# A nanobody against a Hymenobacter DUF2147 domain

The starting design was a 126-residue nanobody that met its target, a DUF2147 domain-containing protein from Hymenobacter, with all three CDR loops and part of its framework. Every structure and binding outcome described here was computed, and none came from experiment.

Target sequence: MPAPLGVWADAQGETQVEFYYCGEQLCGRIVGLKEPKDENGRPRQDVHNPDPQRRAQPCLGLVVLQHLRYNPAEGRWDEGEIYDPENGRTYSCYVRQLAADRLEVKGYIGFALVGRAQVWTRVR

Starting nanobody: QVQLQESGGGLVQAGGSLRLSCAASGGTSSIYVMAWFRQAPGKAREFAAGIDVVDGSTDYEDSVKGRFTISRDNAKNTMYLQMNSLKPEDTAVYYCAADTYEDLDGPGDLDDFGYWGKGTQVTVSS

Co-folded model of the target and the binder:
Amino acid sequence: MPAPLGVWADAQGETQVEFYYCGEQLCGRIVGLKEPKDENGRPRQDVHNPDPQRRAQPCLGLVVLQHLRYNPAEGRWDEGEIYDPENGRTYSCYVRQLAADRLEVKGYIGFALVGRAQVWTRVR
Amino acid sequence: QVQLQESGGGLVQAGGSLRLSCAASGGTSSIYVMAWFRQAPGKAREFAAGIDVVDGSTDYEDSVKGRFTISRDNAKNTMYLQMNSLKPEDTAVYYCAADTYEDLDGPGDLDDFGYWGKGTQVTVSS
């Protein structure tokens, strides 16, 4: 089961995500931020979370990808969810490794072929 | 810059067939997905069929499954939509769409593609 373990930077270089096994699934958590502090010098918080009780939690360490299951027919990790702390929204997602240092991360609503994909690059 | 050109639309009797083509040109090497959308008069543009350029997998909107077949000729950078058993409700402008990895701007544009053709009219008469 080839999984894209390790740390990957998003397309804009703003967030680094570490992929790891969470049981048989693949999960991802934020391990780096280009701007780790807010305007008051405090660690950035998940301020757009739809749950007001979670809005004070830090973005660093936040699990943003989960429930990904390997689909051997498609050669990718499917049926996952990706959470975007910049807008507080969760999308369906898949991830597919394109090369040793290139990872397709696609968020979508409805048909997987309709969403927009990003290419993340390996950090380590 | 990807450019898309549809052809093959027209008037056809119910029960008939049409084959649409979409020729892609320009920076086509980074296209990873192509699709057909359609827009009937007075309705929103809707996904009809799509094809993943990387692995060849396809998907269809329910009302066209079994009647429409999407395919792609990789050598010609051309996508096709074979439309069989056409019905009057298939009457629409059909748009070719494509997306590339180079045009990624994040997940915020999840219901749009980076490149669109001008559309080709399909009219199915009873």

Residues are numbered sequentially along each chain, not by an antibody scheme. The binder's CDR2 formed salt bridges with target Arg96, while CDR3 spread across the target's strands and the loop holding Arg116 and Ala117. Binder Val33, Phe37 and Phe47 lay against a hydrophobic patch formed by target Phe111, Leu113 and Val114. Each variant was built on the baseline, the best design up to that point, and compared with it.

## The CDR3 tyrosine and the CDR2 aspartates

The first mutation was Tyr101Trp. Binder Tyr101 rested against target Leu98, Glu104, Ala117 and Val119, and hydrogen-bonded to Glu104. Predicted affinity was severely compromised, and the baseline stayed. The variant could not be placed reliably on the target. Tryptophan is larger and lacks the hydroxyl, so it probably could not reproduce tyrosine's combination of fit and hydrogen bonding.

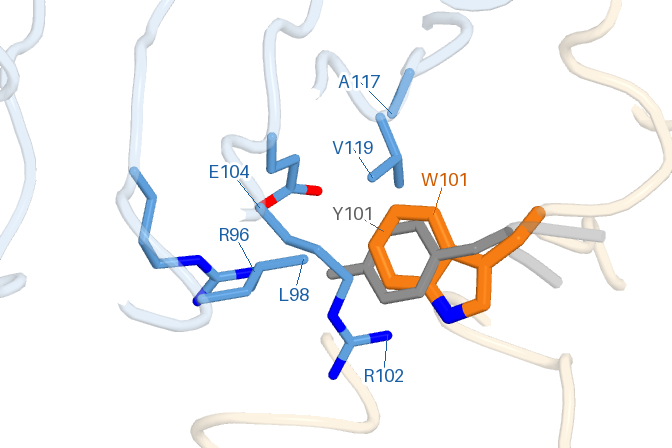
Tyr101Trp near target Leu98, Glu104, Ala117 and Val119, with the old side chain gray, the new one orange and target residues blue. Only one of the repeated predictions is pictured each time, with dashes for its possible hydrogen bonds; the text goes by what most predictions agree on, which may be fewer bonds.

Asp52Val replaced a binder residue that formed a salt bridge with target Arg96. Taken on its own, it appeared to strongly disfavor predicted binding and was dropped. No dependable complex emerged, plausibly because valine left the arginine without this countercharge.

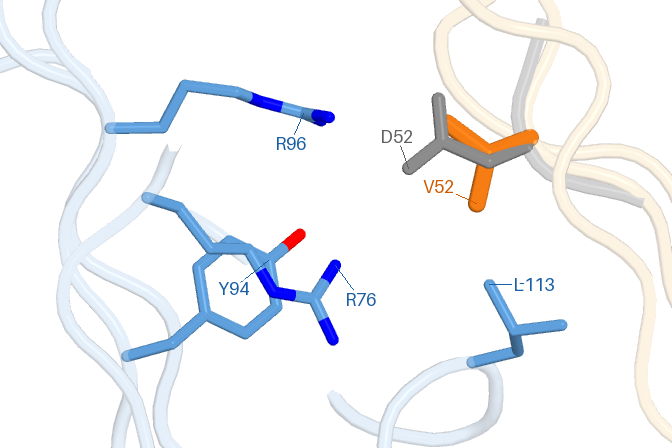
Asp52Val overlaid on the baseline pose, near target Arg76 and Arg96.

Binder Asp59, which lay against target Phe111, was next changed by Asp59Trp. For this variant, the modelled association was heavily disfavored relative to the baseline. Its position on the target was uncertain. Two aromatic rings can stack well, but a neighboring ring did not guarantee a place for another.

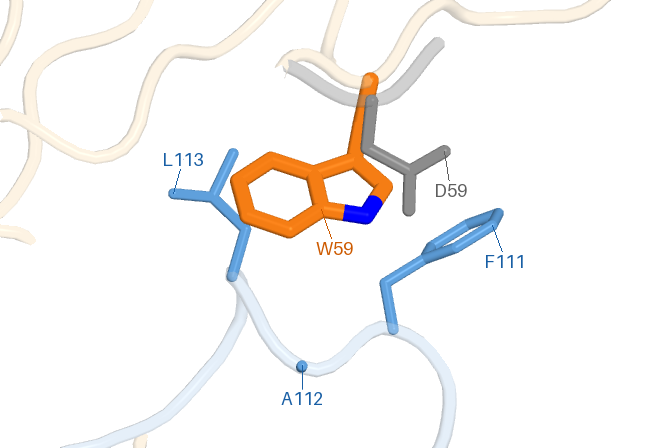
Asp59Trp beside target Phe111 and Leu113.

Asp59Phe put a smaller ring at the same contact with target Phe111. Predicted recognition of the target was much poorer, again without a trustworthy structure, and Asp59 remained. Tryptophan's exceptional bulk was therefore unlikely to be the whole explanation.

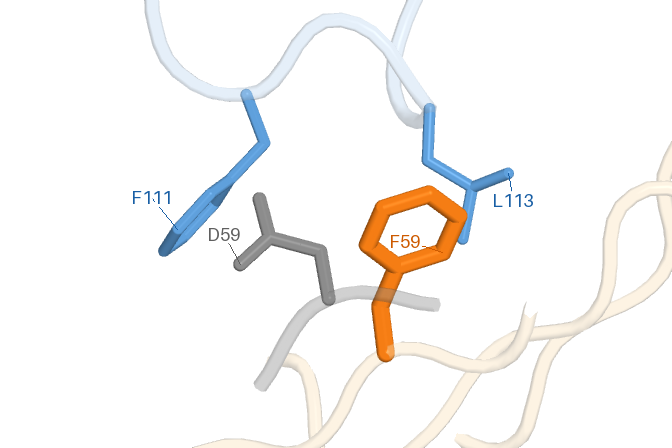
Asp59Phe beside target Phe111 and Leu113.

## Contacts across the three loops

One variant combined Tyr32Asn, Asp55Glu, Pro107Glu and Phe113Leu. Binder Tyr32 had touched target Lys106 and Ala117, hydrogen-bonding to the latter's backbone. Binder Asp55 paired with target Arg96 but sat near the like charge of Glu74. Binder Pro107 grazed target Asp84, and binder Phe113 rested on target Val114. Together, the mutations appeared to boost predicted binding, and all four entered the baseline.

Binder Asn32 now only brushed target Glu104 and Ala117, binder Glu55 lay against target Glu74, and binder Glu107 had no lasting partner. The binder's Leu113 lightly touched target residues 113 to 116. Elsewhere, binder Asp52 gained a salt bridge to target Arg76, and binder Phe47 reached target Leu113. A backbone hydrogen bond with target Gly115 passed from binder Leu110 to Asp112, and Leu110 lost contact with target Ile109. This resettling may have helped, but no single mutation could be credited.

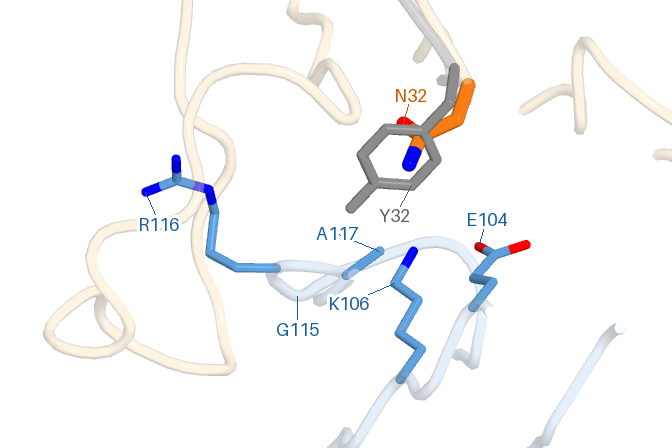
Tyr32Asn, one of the four mutations, near target Glu104, Lys106 and Ala117.

Asp59Ile offered a branched aliphatic side chain where the binder's aspartate still met target Phe111. Predicted affinity fell sharply, and the mutation was discarded. No reliable binding arrangement was found, suggesting that the difficulty here extended beyond aromatic rings.

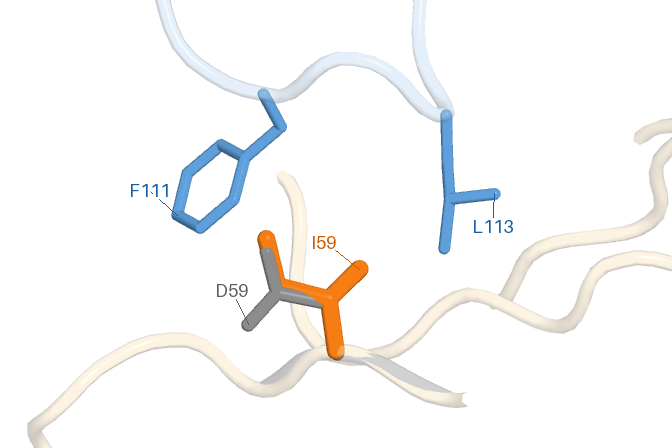
Asp59Ile overlaid on the baseline pose, beside target Phe111 and Leu113.

Leu110Val shortened the binder residue that leaned on target Tyr91. By itself, it was predicted to weaken binding greatly, so leucine stayed. The complex was poorly defined. Valine is shorter and branches closer to the backbone, and it may have failed to reach the tyrosine.

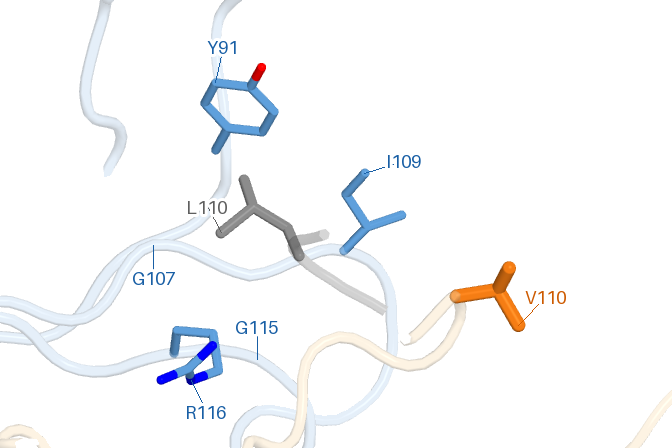
Leu110Val overlaid on the baseline pose, near target Tyr91, Gly107 and Ile109.

## CDR2 and the target's charged patch

Asp52Ile removed a binder carboxylate that now bridged target Arg76 and Arg96, although it also lay near target Glu74. The computed association was far less favorable than the baseline's, and the variant was set aside. It had no convincing placement. Any relief from repulsion by the glutamate was probably outweighed by losing both salt bridges.

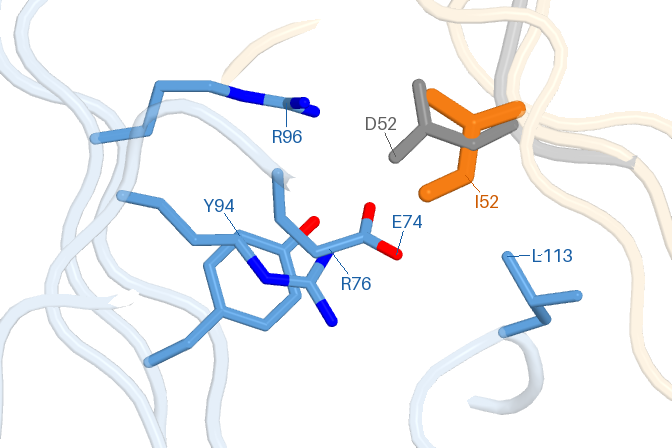
Asp52Ile overlaid on the baseline pose, near target Glu74, Arg76 and Arg96.

Asp59Tyr brought a ring with a polar hydroxyl to the binder's contact with target Phe111. In this variant, modelled recognition was much poorer, and no firm complex formed. Aspartate was kept. All four replacements were larger and uncharged, so size or charge may have mattered, but the lone contact with Phe111 did not explain the preference.

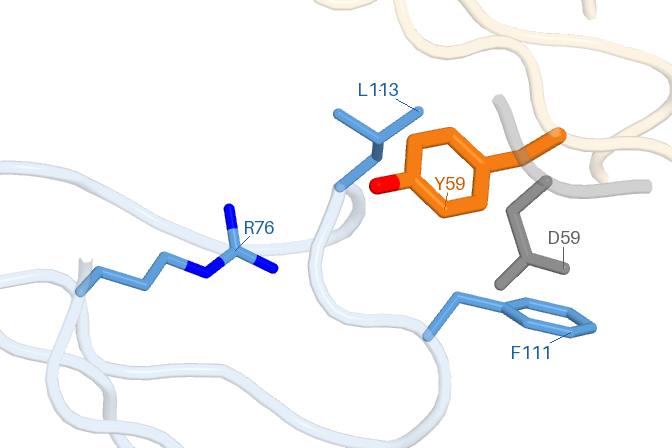
Asp59Tyr near target Arg76, Phe111 and Leu113.

Glu55Asn changed the acidic binder residue lying against target Glu74 into a shorter, neutral amide. The calculations indicated a boost in binding, and the variant became the baseline. Asn55 hydrogen-bonded to both the side chain and the backbone of Glu74, so a hydrogen-bond donor had probably relieved an awkward meeting of two acids. Binder Leu110 also gained contact with target Arg116. Three binder contacts lapsed: Phe47 with target Leu113, the close packing of Asp99 with target Arg116, and the backbone bond from Asp112 to target Gly115.

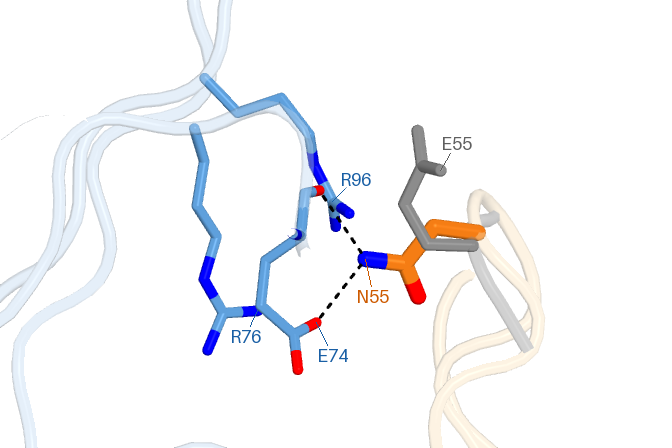
Glu55Asn near target Glu74, Arg76 and Arg96.

## Side chains facing the target's strands

Leu110Tyr enlarged the binder residue then touching target Tyr91, Gly107 and Arg116. Predicted affinity was badly compromised, and leucine was retained. The tyrosine contacted target Ile82, Tyr91, Gly107 and Gln118, with a hydrogen bond to Gln118 and a backbone bond to Arg116. These respectable contacts did not account for the loss, though the ring may have drawn CDR3 into a less favorable position.

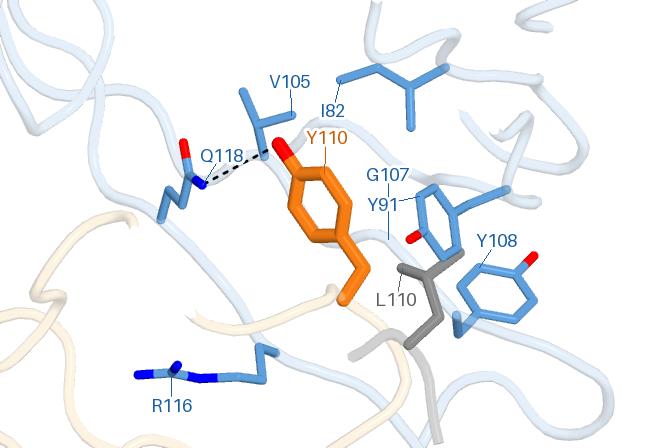
Leu110Tyr, with the previous binder overlaid on the new pose, near target Ile82, Tyr91, Arg116 and Gln118.

Asp52Phe placed a ring where the binder's aspartate paired with target Arg76 and Arg96. On its own, it appeared to be very unfavorable for computed binding and was rejected. The model gave no credible complex. Aromatic rings can attract arginines, but the shared fate of valine, isoleucine and phenylalanine pointed to a need for the negative charge.

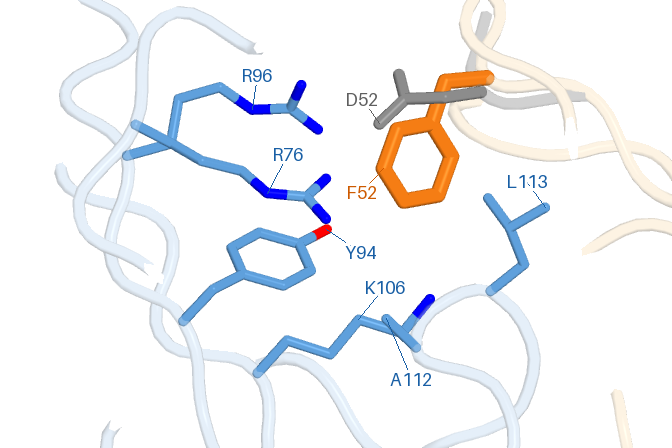
Asp52Phe overlaid on the baseline pose, near target Arg76, Tyr94 and Arg96.

Asn32Arg lengthened a binder residue that only skimmed target Glu104 and Ala117. The predicted association was strongly disfavored, so Asn32 stayed. No dependable structure showed whether arginine could pair with Glu104. Because tyrosine had been accommodated here earlier, bulk alone seemed a less likely cause than positive charge near target Arg96 and Lys106.

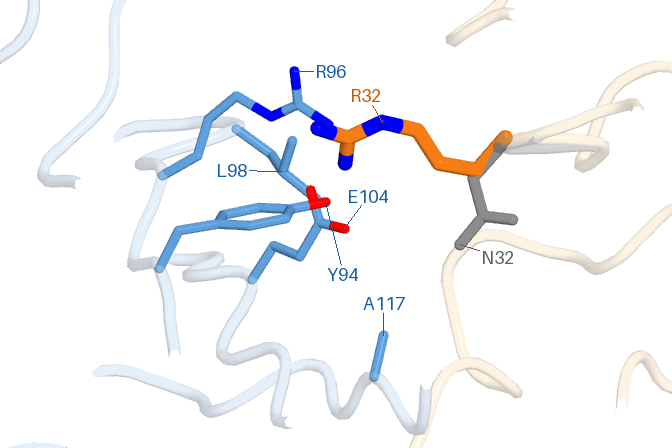
Asn32Arg overlaid on the baseline pose, near target Arg96, Glu104 and Ala117.

## CDR3 around the target's Arg116, and the Glu74 contact

Leu104Asn made a polar residue of the binder leucine that rested on target Ala117 and Gln118. Modelled recognition of the target was better, and the mutation was carried forward. Asn104 lay against target Arg116 and hydrogen-bonded to the backbone of Ala117, suggesting that an amide suited this stretch of accessible backbone. The three binder contacts that had lapsed with Glu55Asn returned, while binder Leu110 left target Arg116.

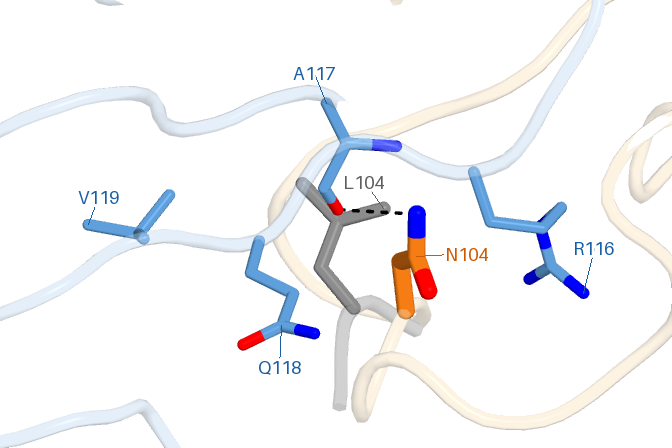
Leu104Asn near target Arg116, Ala117 and Gln118.

Ser57Lys, Asp99Arg, Asn104Glu and Asp109Tyr were introduced together. Binder Ser57 had hydrogen-bonded to target Glu74. The other three binder residues all met target Arg116: Asp99 through a salt bridge, Asn104 alongside its bond to Ala117, and Asp109 only lightly. The combination was predicted to compromise binding severely, and none of it was kept. The variant had no well-defined position on the target. Turning Asp99 into an arginine opposite another arginine was a plausible cause, but the four effects could not be separated.

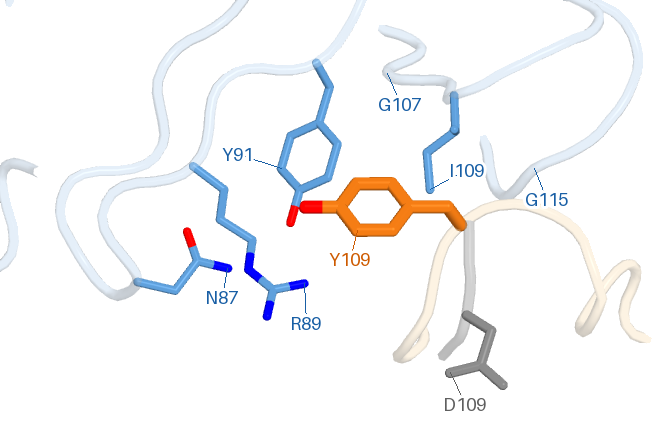
Asp109Tyr, one of the four mutations, overlaid on the baseline pose near target Arg89, Tyr91 and Ile109.

Asn55Thr replaced the binder amide that hydrogen-bonded to the side chain and backbone of target Glu74. Computed affinity dropped steeply, and asparagine remained. Thr55 merely grazed target Glu74 and Arg96. The binder contacts restored by Leu104Asn were lost again, while binder Leu110 picked up target Tyr108 and Arg116. Removing the negative charge was apparently not enough, and the amide's reach and hydrogen bonds probably mattered too.

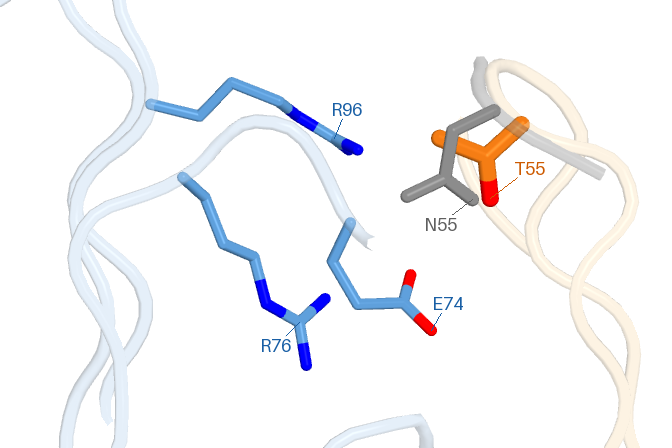
Asn55Thr near target Glu74, Arg76 and Arg96.

Leu110Tyr was then made on the baseline containing Asn104, where binder Leu110 touched target Tyr91, Gly107 and Ile109. Taken on its own, it appeared to favor predicted binding, and it was adopted. Tyr110 kept those partners, added target Tyr108 and formed a backbone hydrogen bond with target Ile109. Binder Asp109 settled against target Arg116 with a backbone bond, and binder Asp111 reached target Ile109. The two Leu110Tyr variants differed only at binder position 104, so asparagine there probably let CDR3 seat the ring along the target's Gly107 to Ile109 segment, instead of toward Ile82 and Gln118.

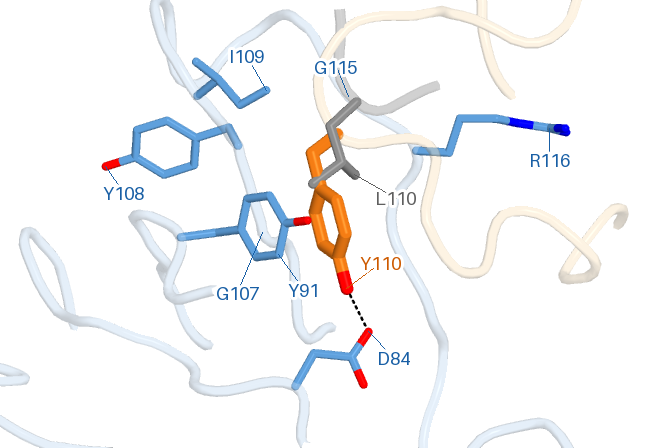
Leu110Tyr near target Tyr91, Gly107, Tyr108 and Ile109.

## What the target wants from a binder

That variant was the best overall, with a confidently modelled interface and far better predicted binding than the start. It carried Tyr32Asn, Asp55Asn, Leu104Asn, Pro107Glu, Leu110Tyr and Phe113Leu. In its complex, binder Asn104 had shifted to touch target Ala11, and binder Glu107 touched target Gln12.

Final nanobody: QVQLQESGGGLVQAGGSLRLSCAASGGTSSINVMAWFRQAPGKAREFAAGIDVVNGSTDYEDSVKGRFTISRDNAKNTMYLQMNSLKPEDTAVYYCAADTYEDNDGEGDYDDLGYWGKGTQVTVSS

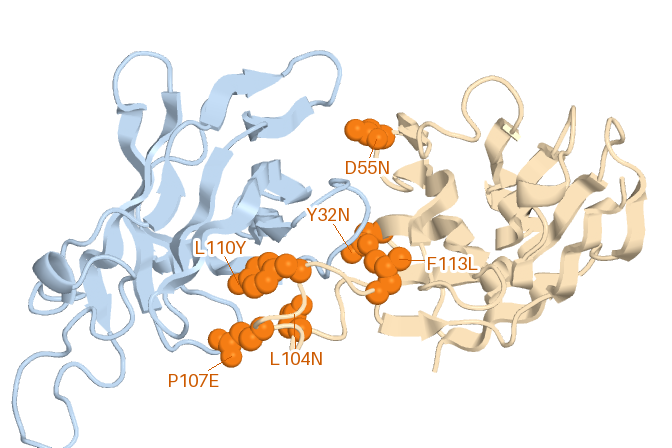
The final complex, with the target pale blue, the binder pale orange and side chains that differ from the start as orange spheres.

In the binder's CDR2, the predictions favored aspartate at 52 to meet target Arg76 and Arg96, an amide at 55 to hydrogen-bond with target Glu74, and aspartate at 59 beside target Phe111. In CDR3, they favored Tyr101 against target Leu98, Glu104, Ala117 and Val119, and Tyr110 against target Tyr91 and Ile109, provided binder position 104 held asparagine instead of leucine. Binder Asp99 and Asp103 paired with target Arg116, and binder Val33, Phe37 and Phe47 covered the hydrophobic patch, although none of these was tested singly.

The predictions argued against hydrophobic or aromatic replacements at binder positions 52 and 59, glutamate or threonine at 55, arginine at 32, tryptophan at 101 and valine at 110. Overall, they favored acids opposite the target's arginines, hydrogen-bond donors opposite its glutamates, and added bulk only where the surrounding loop could position it.